Shaping a nanobody against a Flavobterium transposase

A histidine on a beta strand, set among largely hydrophobic neighbours, is the most distinctive residue of this site on an IS200/IS605 family transposase from Flavobterium. Its ring offers a binder both a packing surface and a hydrogen-bond partner. All structures and binding outcomes here are computed, and none has been measured.

The target sequence is: MSRRDCIKWQIHIHFVFAVKYRKAIIHKNWRDELFKYISGIIKNNNHKLLAINGVSDYVPILIGIRPVQSISELMKTVKQNSSKWINENKYINSHFEWQEGDMEHFYIVNLN

The starting nanobody (VHH) is: EVQLVESGGGLVQAGGSLRLSCVASGILSSDSPAAWYRQPPGNERDWVATIVGRFVFYADSVKGRFTVSRDNAKNTLYLQMNSLEPEDTATYYCWDSSRQIWGQGTLVTVSS

Predicted complex (target, then binder):
Amino acid sequence: MSRRDCIKWQIHIHFVFAVKYRKAIIHKNWRDELFKYISGIIKNNNHKLLAINGVSDYVPILIGIRPVQSISELMKTVKQNSSKWINENKYINSHFEWQEGDMEHFYIVNLN
Amino acid sequence: EVQLVESGGGLVQAGGSLRLSCVASGILSSDSPAAWYRQPPGNERDWVATIVGRFVFYADSVKGRFTVSRDNAKNTLYLQMNSLEPEDTATYYCWDSSRQIWGQGTLVTVSS
Repeated sequence: MSRRDCIKWQIHIHFVFAVKYRKAIIHKNWRDELFKYISGIIKNNNHKLLAINGVSDYVPILIGIRPVQSISELMKTVKQNSSKWINENKYINSHFEWQEGDMEHFYIVNLN
Repeated sequence: EVQLVESGGGLVQAGGSLRLSCVASGILSSDSPAAWYRQPPGNERDWVATIVGRFVFYADSVKGRFTVSRDNAKNTLYLQMNSLEPEDTATYYCWDSSRQIWGQGTLVTVSS
């Protein structure tokens, strides 16, 4: 019983999401709302948010991931849903995109 | 070949302080995460802190008591531990994301 719960959190993922072209467009006045939205995505996918912060051009995130979901699928879900949310709420006047090449911004920590 | 070597562990009384060092044999990238983890005796390895760029994230259990810093000239990551408690007793490990490697660990024992 308790061993299964420990196994759910034995993999940590360090995500580092950078804005496309390193544009400094995540302004302070909506940054906390972005963090809340990303936190919601992670919770709704049954993972544990350990830490999130960021500045105008990148957002480091630490997640305890359940082993039943592909890390690539979680990364896509977070990036796709958050970029859609940013654009739909029109927080910036241009089209928002995260930087591609996600393997550089994604680091696995296996605690086993 | 790159290695991480932790040092600075030892026996300390509750309320005391220790400073751990993690020396890398190669350059530590400031744009990639580096982290401290700890493994209490008979328990799983737990996240303590992560540094990426100028941001440091802390686990709730150590926030306000531990501080991470980096000396780029020495390729060294530090963990300053203050107000130590017996539950801080663990082997402390550093982890580097750019090479996805662990150090060998340094034992910290906090006596009451």

Numbering runs sequentially along each chain and follows no antibody scheme. The histidine is the target's His14. Substitutions are always in the binder, and each mutant is made from and compared with the best design so far, called the working design.

The first mutant combines T50D and S97I. Thr50 in CDR2 hydrogen-bonds to target His14, while Ser97 in CDR3 rests against target Tyr107. The pair is predicted to be very harmful, and no reliable bound arrangement emerges. Burying an aspartate's charge could be costly, but the isoleucine may share the blame.

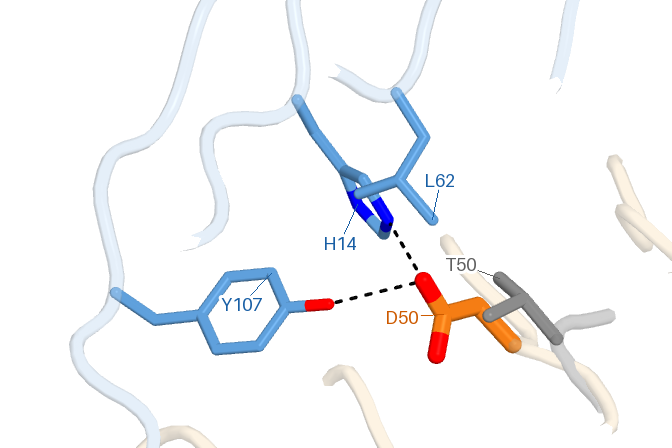
T50D beside target His14, Leu62 and Tyr107, with the old side chain gray, the new one orange and target residues blue. Throughout, dashed lines are the polar contacts of just the one model drawn; the text follows the consensus of the predictions, so the two can differ.

Next come A35K and F55Q. Ala35 in CDR1 only grazes target His14, whereas Phe55 in CDR2 lies against target Asn53, Val55 and Tyr58. These substitutions are predicted to be severely harmful, leaving the binder's placement uncertain. Plausibly glutamine cannot replace the ring's packing, or lysine puts a charge where there is little room.

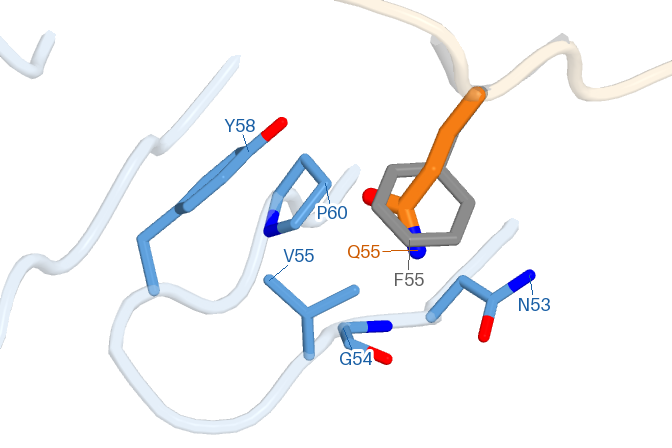
F55Q laid onto the starting design's pose, near target Asn53, Val55, Tyr58 and Pro60.

P33Y and G53F add two aromatic rings. Pro33 in CDR1 contacts target His14 and Tyr107, and Gly53 in CDR2 just reaches target Tyr58. The mutant is predicted to be harmless but no better, so it is not kept. Tyr33 retains both contacts and adds target Val109, and Phe53 meets target His105. Binder Thr50 loses its hydrogen bond to His14. More contact does not automatically improve a design.

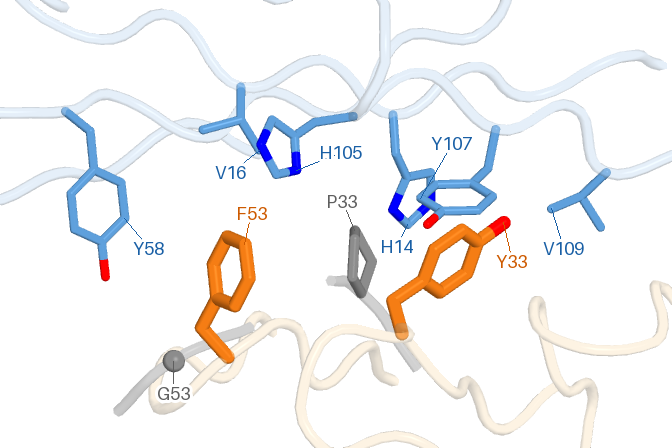
P33Y and G53F among target His14, Tyr58, His105, Tyr107 and Val109.

P33S alone replaces that same proline, against target His14 and Tyr107, with a small polar residue. It is predicted to be helpful and enters the working design. Ser33 only brushes those two residues, while binder Thr50 and Phe57 both gain contact with target Leu62. Thr50 again gives up its hydrogen bond, which therefore seems dispensable. Removing proline's backbone constraint may let the binder settle better onto the hydrophobic strands.

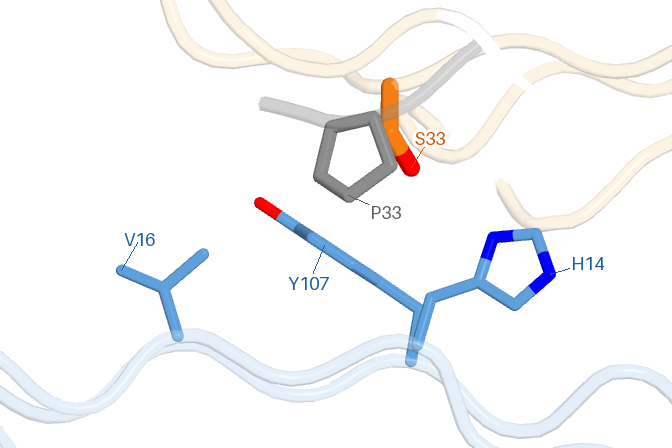
P33S near target His14, Val16 and Tyr107.

F55V, F57Y and W95Y alter three aromatics at once. Phe55 now covers the target loop from Asn53 to Val55, plus Tyr58 and Pro60. Phe57 sits on target Ala51, Ile52, Asn53, Pro60 and Leu62, and Trp95 in CDR3 touches target His14, Tyr107 and Val109. The combination is predicted to be very harmful, with no dependable complex. Two side chains shrink and the third brings a hydroxyl to a mostly nonpolar patch, so any of them could be responsible.

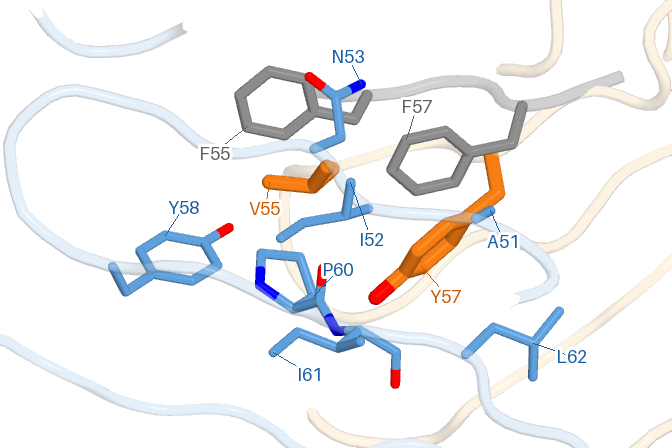
F57Y and F55V against target Ala51, Ile52, Asn53, Tyr58, Pro60 and Leu62.

In CDR1, S33A changes the serine that lightly touches target His14 and Tyr107, and A34M enlarges a residue with no lasting target contact. Together they are predicted to be harmful. Ala33 leans on Tyr107 and Met34 still does not engage the target, so the contacts do not explain the decline.

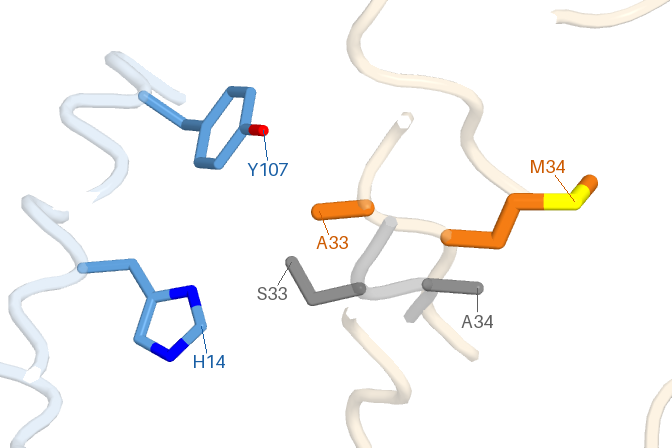
S33A and A34M with target His14 and Tyr107.

V52Y and G53R enlarge adjacent CDR2 residues. Val52 touches target Pro60, and Gly53 skims target Tyr58. This pair is predicted to be helpful, and both substitutions join P33S in the working design. Tyr52 spans target His14, Val16 and Pro60, and binder Arg54 gains target Val55, although binder Thr50 and Trp95 come off His14. The tyrosine's broader coverage is a likely benefit, since Arg53 sits near the like charge of target Arg22, but neither substitution is tested alone.

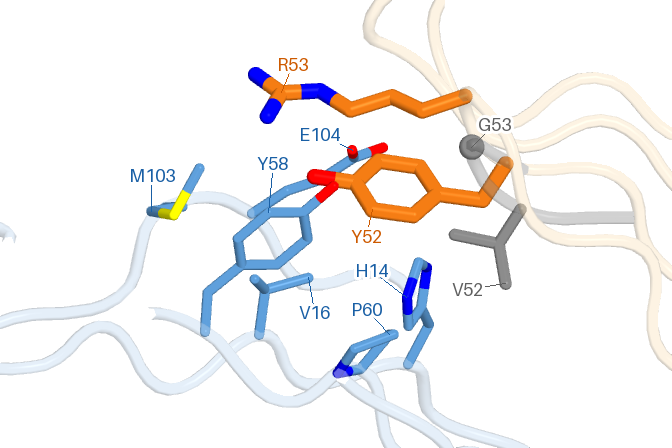
V52Y and G53R among target His14, Val16, Tyr58, Pro60 and Glu104.

S97T adds a methyl group to Ser97, which in the updated complex lies against target Phe106. The predicted effect is neutral, and the serine stays. Thr97 contacts target Tyr107 instead, as does binder Gln100, and binder Tyr37 gains a hydrogen bond to it. This looks like an even trade between neighbouring target rings.

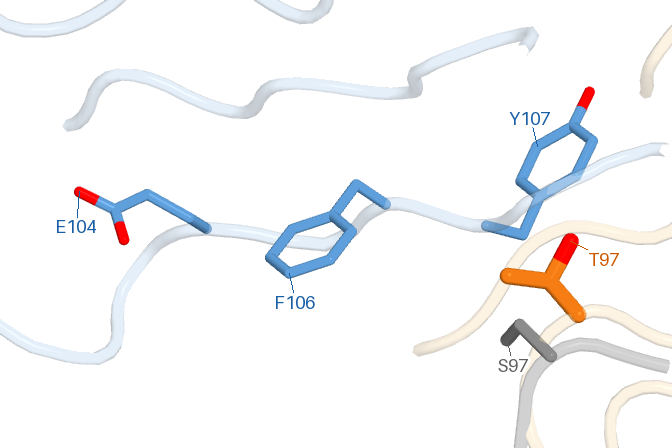
S97T beside target Glu104, Phe106 and Tyr107.

S32N changes a CDR1 serine that has no stable partner on the target. It is predicted to be harmless and is not carried forward. Asn32 grazes target Tyr107, binder Ser33 settles against that ring, and binder Arg53 reaches target Tyr58. These additions are apparently too peripheral to matter.

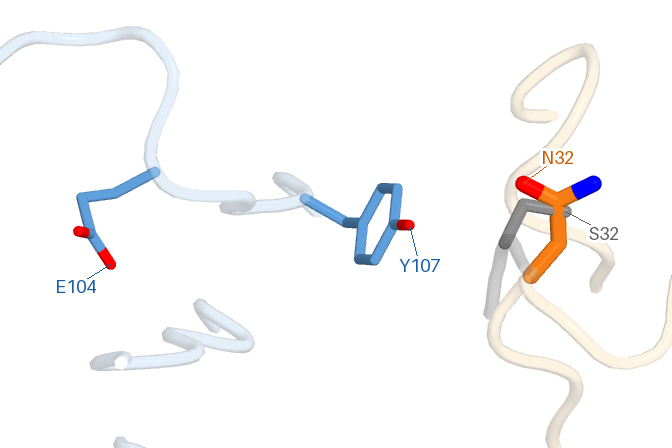
S32N near target Glu104 and Tyr107.

S98R puts a long, positive side chain in CDR3, where Ser98 makes no sustained target contact. This too is predicted to be harmless, and the working design is unchanged. Arg98 finds no steady partner, which probably explains the indifference. Elsewhere, binder Arg53 gains target Tyr58, and framework Glu44 loses its hydrogen bond to target Gln10.

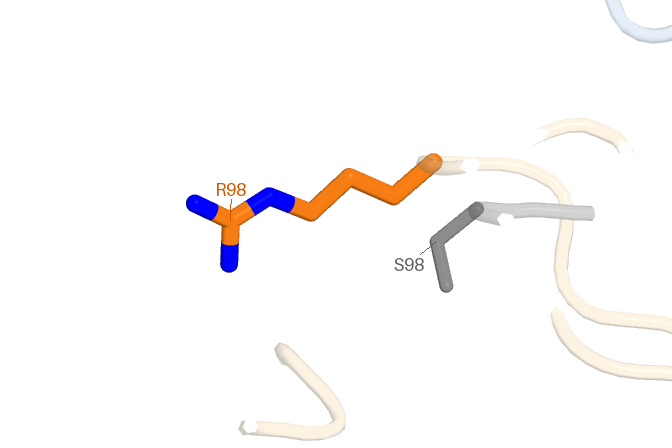
S98R, with no target residue close enough to be drawn.

S30D and R54I make the binder less positive. Ser30 has no regular target contact, while Arg54 rests on target Val55. The prediction is again neutral, and neither is kept. Asp30 remains unengaged, Ile54 only just reaches Val55, and the bond from binder Glu44 to target Gln10 disappears. Neither position seems to bear much load.

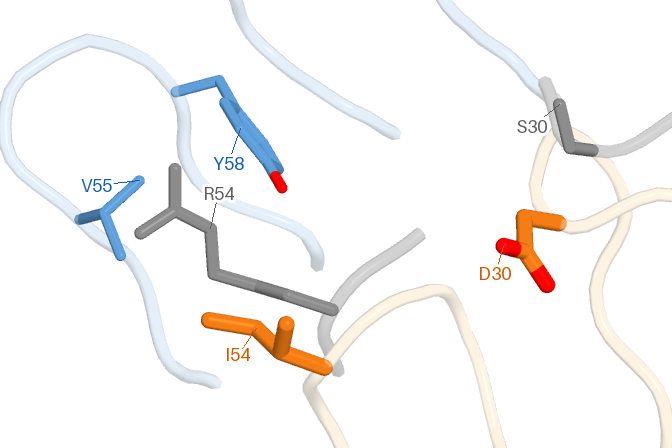
R54I and S30D with target Val55 and Tyr58.

The next mutant carries S33G, R53S and F57I. In the working design, Ser33 now hydrogen-bonds to target His14 and touches Phe106, Arg53 is near target Arg22, and Phe57 covers the patch around target Ile52 and Leu62. The set is predicted to be very harmful. Gly33 and Ser53 make no lasting contact, Ile57 misses both Ile52 and Leu62, and binder Arg54 and Phe55 lose contacts with the target loop. Trimming these side chains appears to loosen CDR2 broadly.

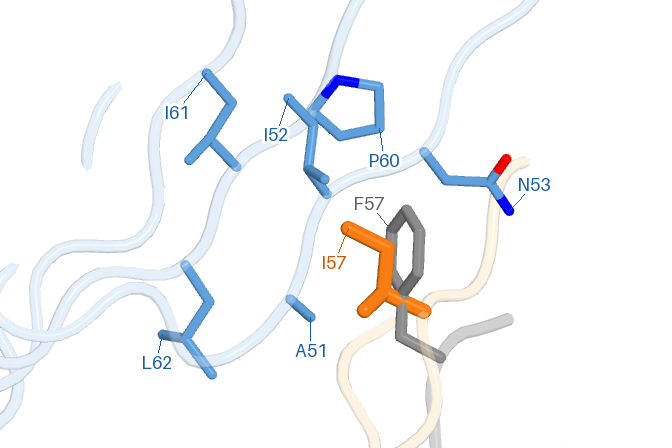
F57I against target Ala51, Ile52, Asn53, Pro60 and Leu62.

Y52R, F55Y and S97V replace, respectively, the tyrosine over target His14, Val16 and Pro60, the phenylalanine on the target loop, and the serine by target Phe106. They are predicted to be strongly harmful, and no trustworthy pose results. A charge on a largely nonpolar surface is one suspect, though the added hydroxyl at 55 or the valine could also fit poorly.

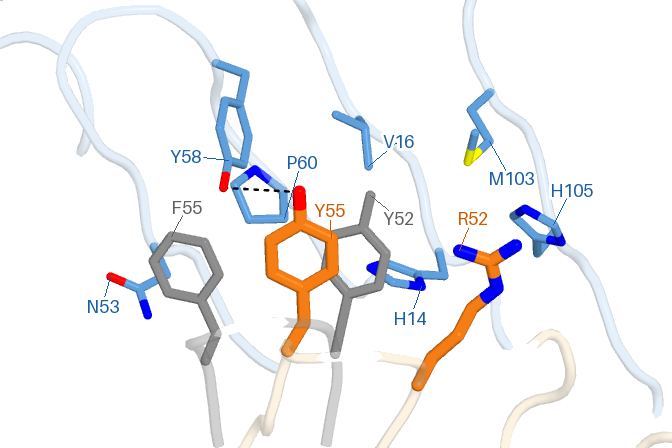
F55Y and Y52R among target His14, Val16, Asn53, Tyr58 and Pro60.

S33L with Y52V removes the hydroxyl bonded to target His14 and restores the original valine in place of the ring spanning His14, Val16 and Pro60. A very harmful effect is predicted. Leu33 touches target His14 and Tyr107 without a hydrogen bond, Val52 meets only Tyr107, and binder Phe55 slips off target Asn53 and Gly54. A new salt bridge from binder Arg54 to target Asp57 apparently cannot make up for the lost fit.

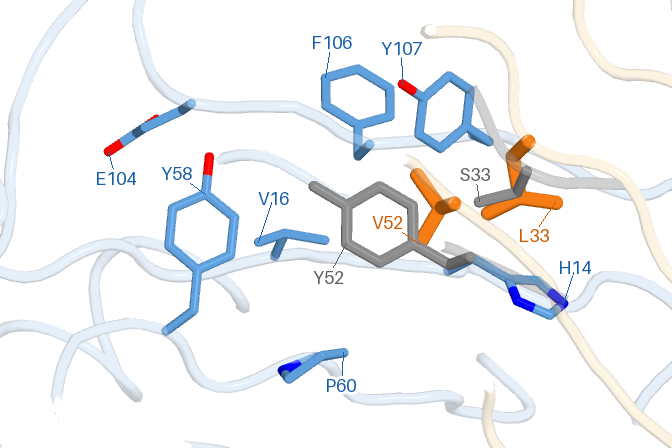
Y52V and S33L near target His14, Val16, Pro60, Phe106 and Tyr107.

D31Q, S32Q and F57L come together. Asp31 skims target Glu104, Ser32 is unengaged, and Phe57 occupies its hydrophobic patch. The mutant is predicted to be harmful. Gln31 has no steady contact, and Gln32 brushes target His105. Leu57 keeps all the phenylalanine's partners and adds target Ile61, yet binder Tyr52, Arg54 and Phe55 lose target Pro60, Val55 and Asn53, respectively. The flat ring at 57 may help position its neighbours, though the glutamines could also contribute.

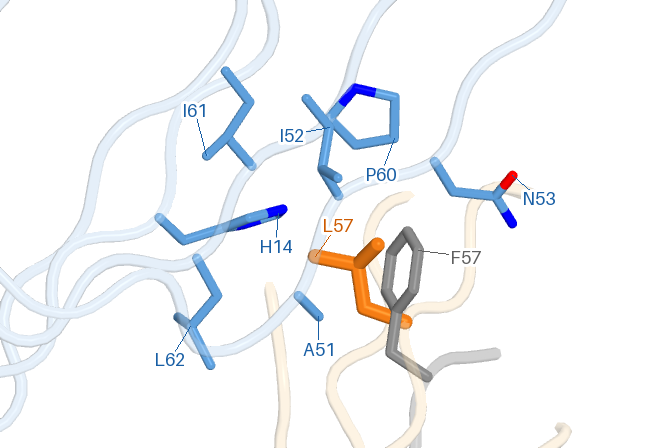
F57L with target Ala51, Ile52, Asn53, Pro60, Ile61 and Leu62.

S33I, Y52F and F55I remove the hydroxyls from two residues touching target His14 and swap the ring on the target loop for a branched chain. This is also predicted to be harmful. Ile33 contacts target His14 and Tyr107 but cannot form the serine's hydrogen bond, Phe52 trades His14 for target Tyr58, and Ile55 keeps the same partners. Lost polar interactions may be the cost, although unchanged partners at 55 need not mean equally good packing.

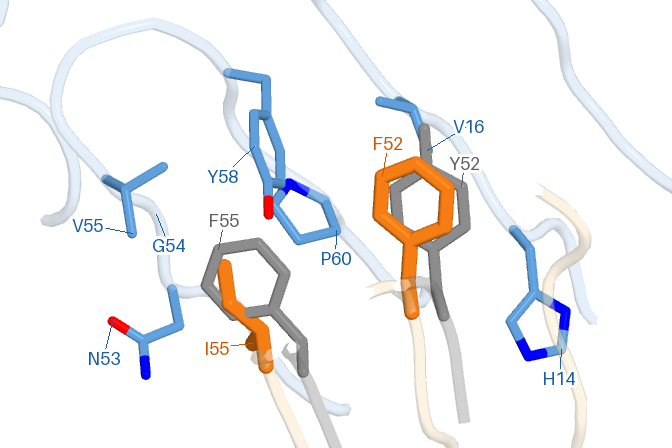
F55I and Y52F among target His14, Val16, Asn53, Val55, Tyr58 and Pro60.

D31S, S97G and S98R act on the aspartate grazing target Glu104, the serine against target Phe106, and the unengaged serine next to it. The trio is predicted to be helpful, and all three enter the working design. Arg98 now forms a salt bridge with Glu104 and lies on Phe106, which Ser31 and Gly97 touch only lightly. Binder Ser33 and Arg53 gain packing on target His14 and Tyr58, respectively. Since S98R alone is neutral, context matters: removing a negative charge near Glu104, or making CDR3 more flexible with glycine, may let the arginine reach its partner.

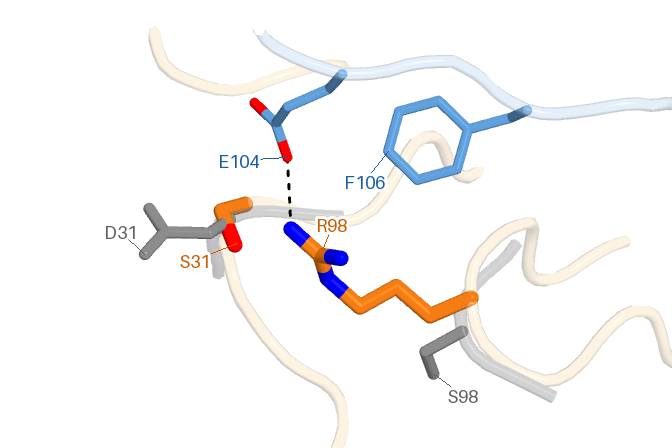
D31S and S98R beside target Glu104 and Phe106.

F55S on its own removes the ring covering target Asn53, Gly54, Val55, Tyr58 and Pro60. It is predicted to be very harmful. Ser55 keeps only faint contact with the last three, and the disturbance spreads: binder Ser33, Tyr37 and Thr50 lose target Phe106, Ile108 and Leu62, respectively, while other contacts form. This single substitution is the clearest evidence that Phe55 anchors the modelled interface.

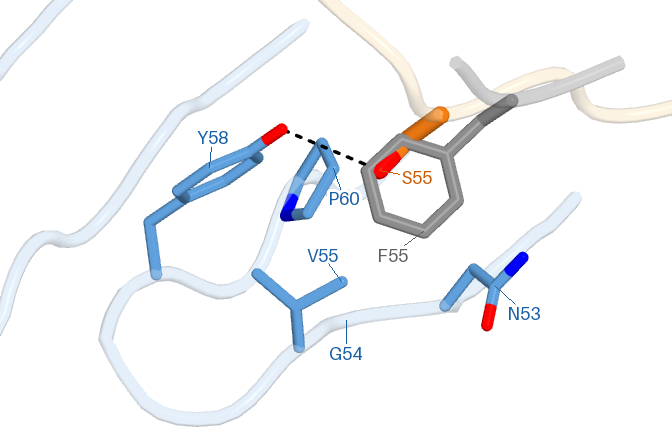
F55S against target Asn53, Gly54, Val55, Tyr58 and Pro60.

The best design overall carries D31S, P33S, V52Y, G53R, S97G and S98R. It is predicted to be far better than the start, with a confidently modelled interface.

Its sequence is: EVQLVESGGGLVQAGGSLRLSCVASGILSSSSSAAWYRQPPGNERDWVATIYRRFVFYADSVKGRFTVSRDNAKNTLYLQMNSLEPEDTATYYCWDGRRQIWGQGTLVTVSS

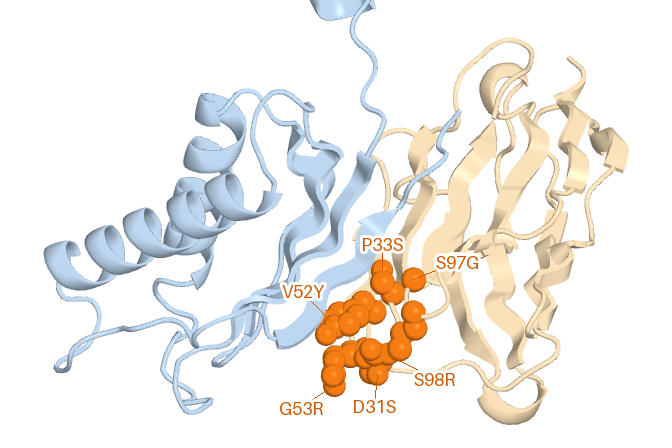
The whole final complex, with the target pale blue, the binder pale orange and side chains that differ from the start as orange spheres.

Against this target, the predictions favor an aromatic CDR2. Binder Phe55 covers the target loop and Tyr58, Phe57 covers the patch around target Ile52 and Leu62, and Tyr52 spans target His14, Val16, Pro60 and Phe106 while hydrogen-bonding to Glu104. They also favor a small hydrogen-bonding serine at binder position 33, facing target His14. Arginines at 53 and 98 both pair with target Glu104 in the best design, where they are accompanied by a small, uncharged residue at 31 and glycine at 97. Around this core, binder Tyr37 bonds to target His12, Trp47 lies on target Leu50 and Leu62, and Trp95 and Trp102 meet target Ile108, though none of these is tested alone.

The clearest thing to avoid is a small polar residue at binder position 55. Every mutant that replaces Phe55, Phe57, Tyr52 or Ser33 is predicted to be harmful, as are those placing a charge at 35 or 50, although most of that evidence comes from combined substitutions. Binder positions 30, 32 and 54 look more tolerant, but the substitutions tried there bring no predicted gain.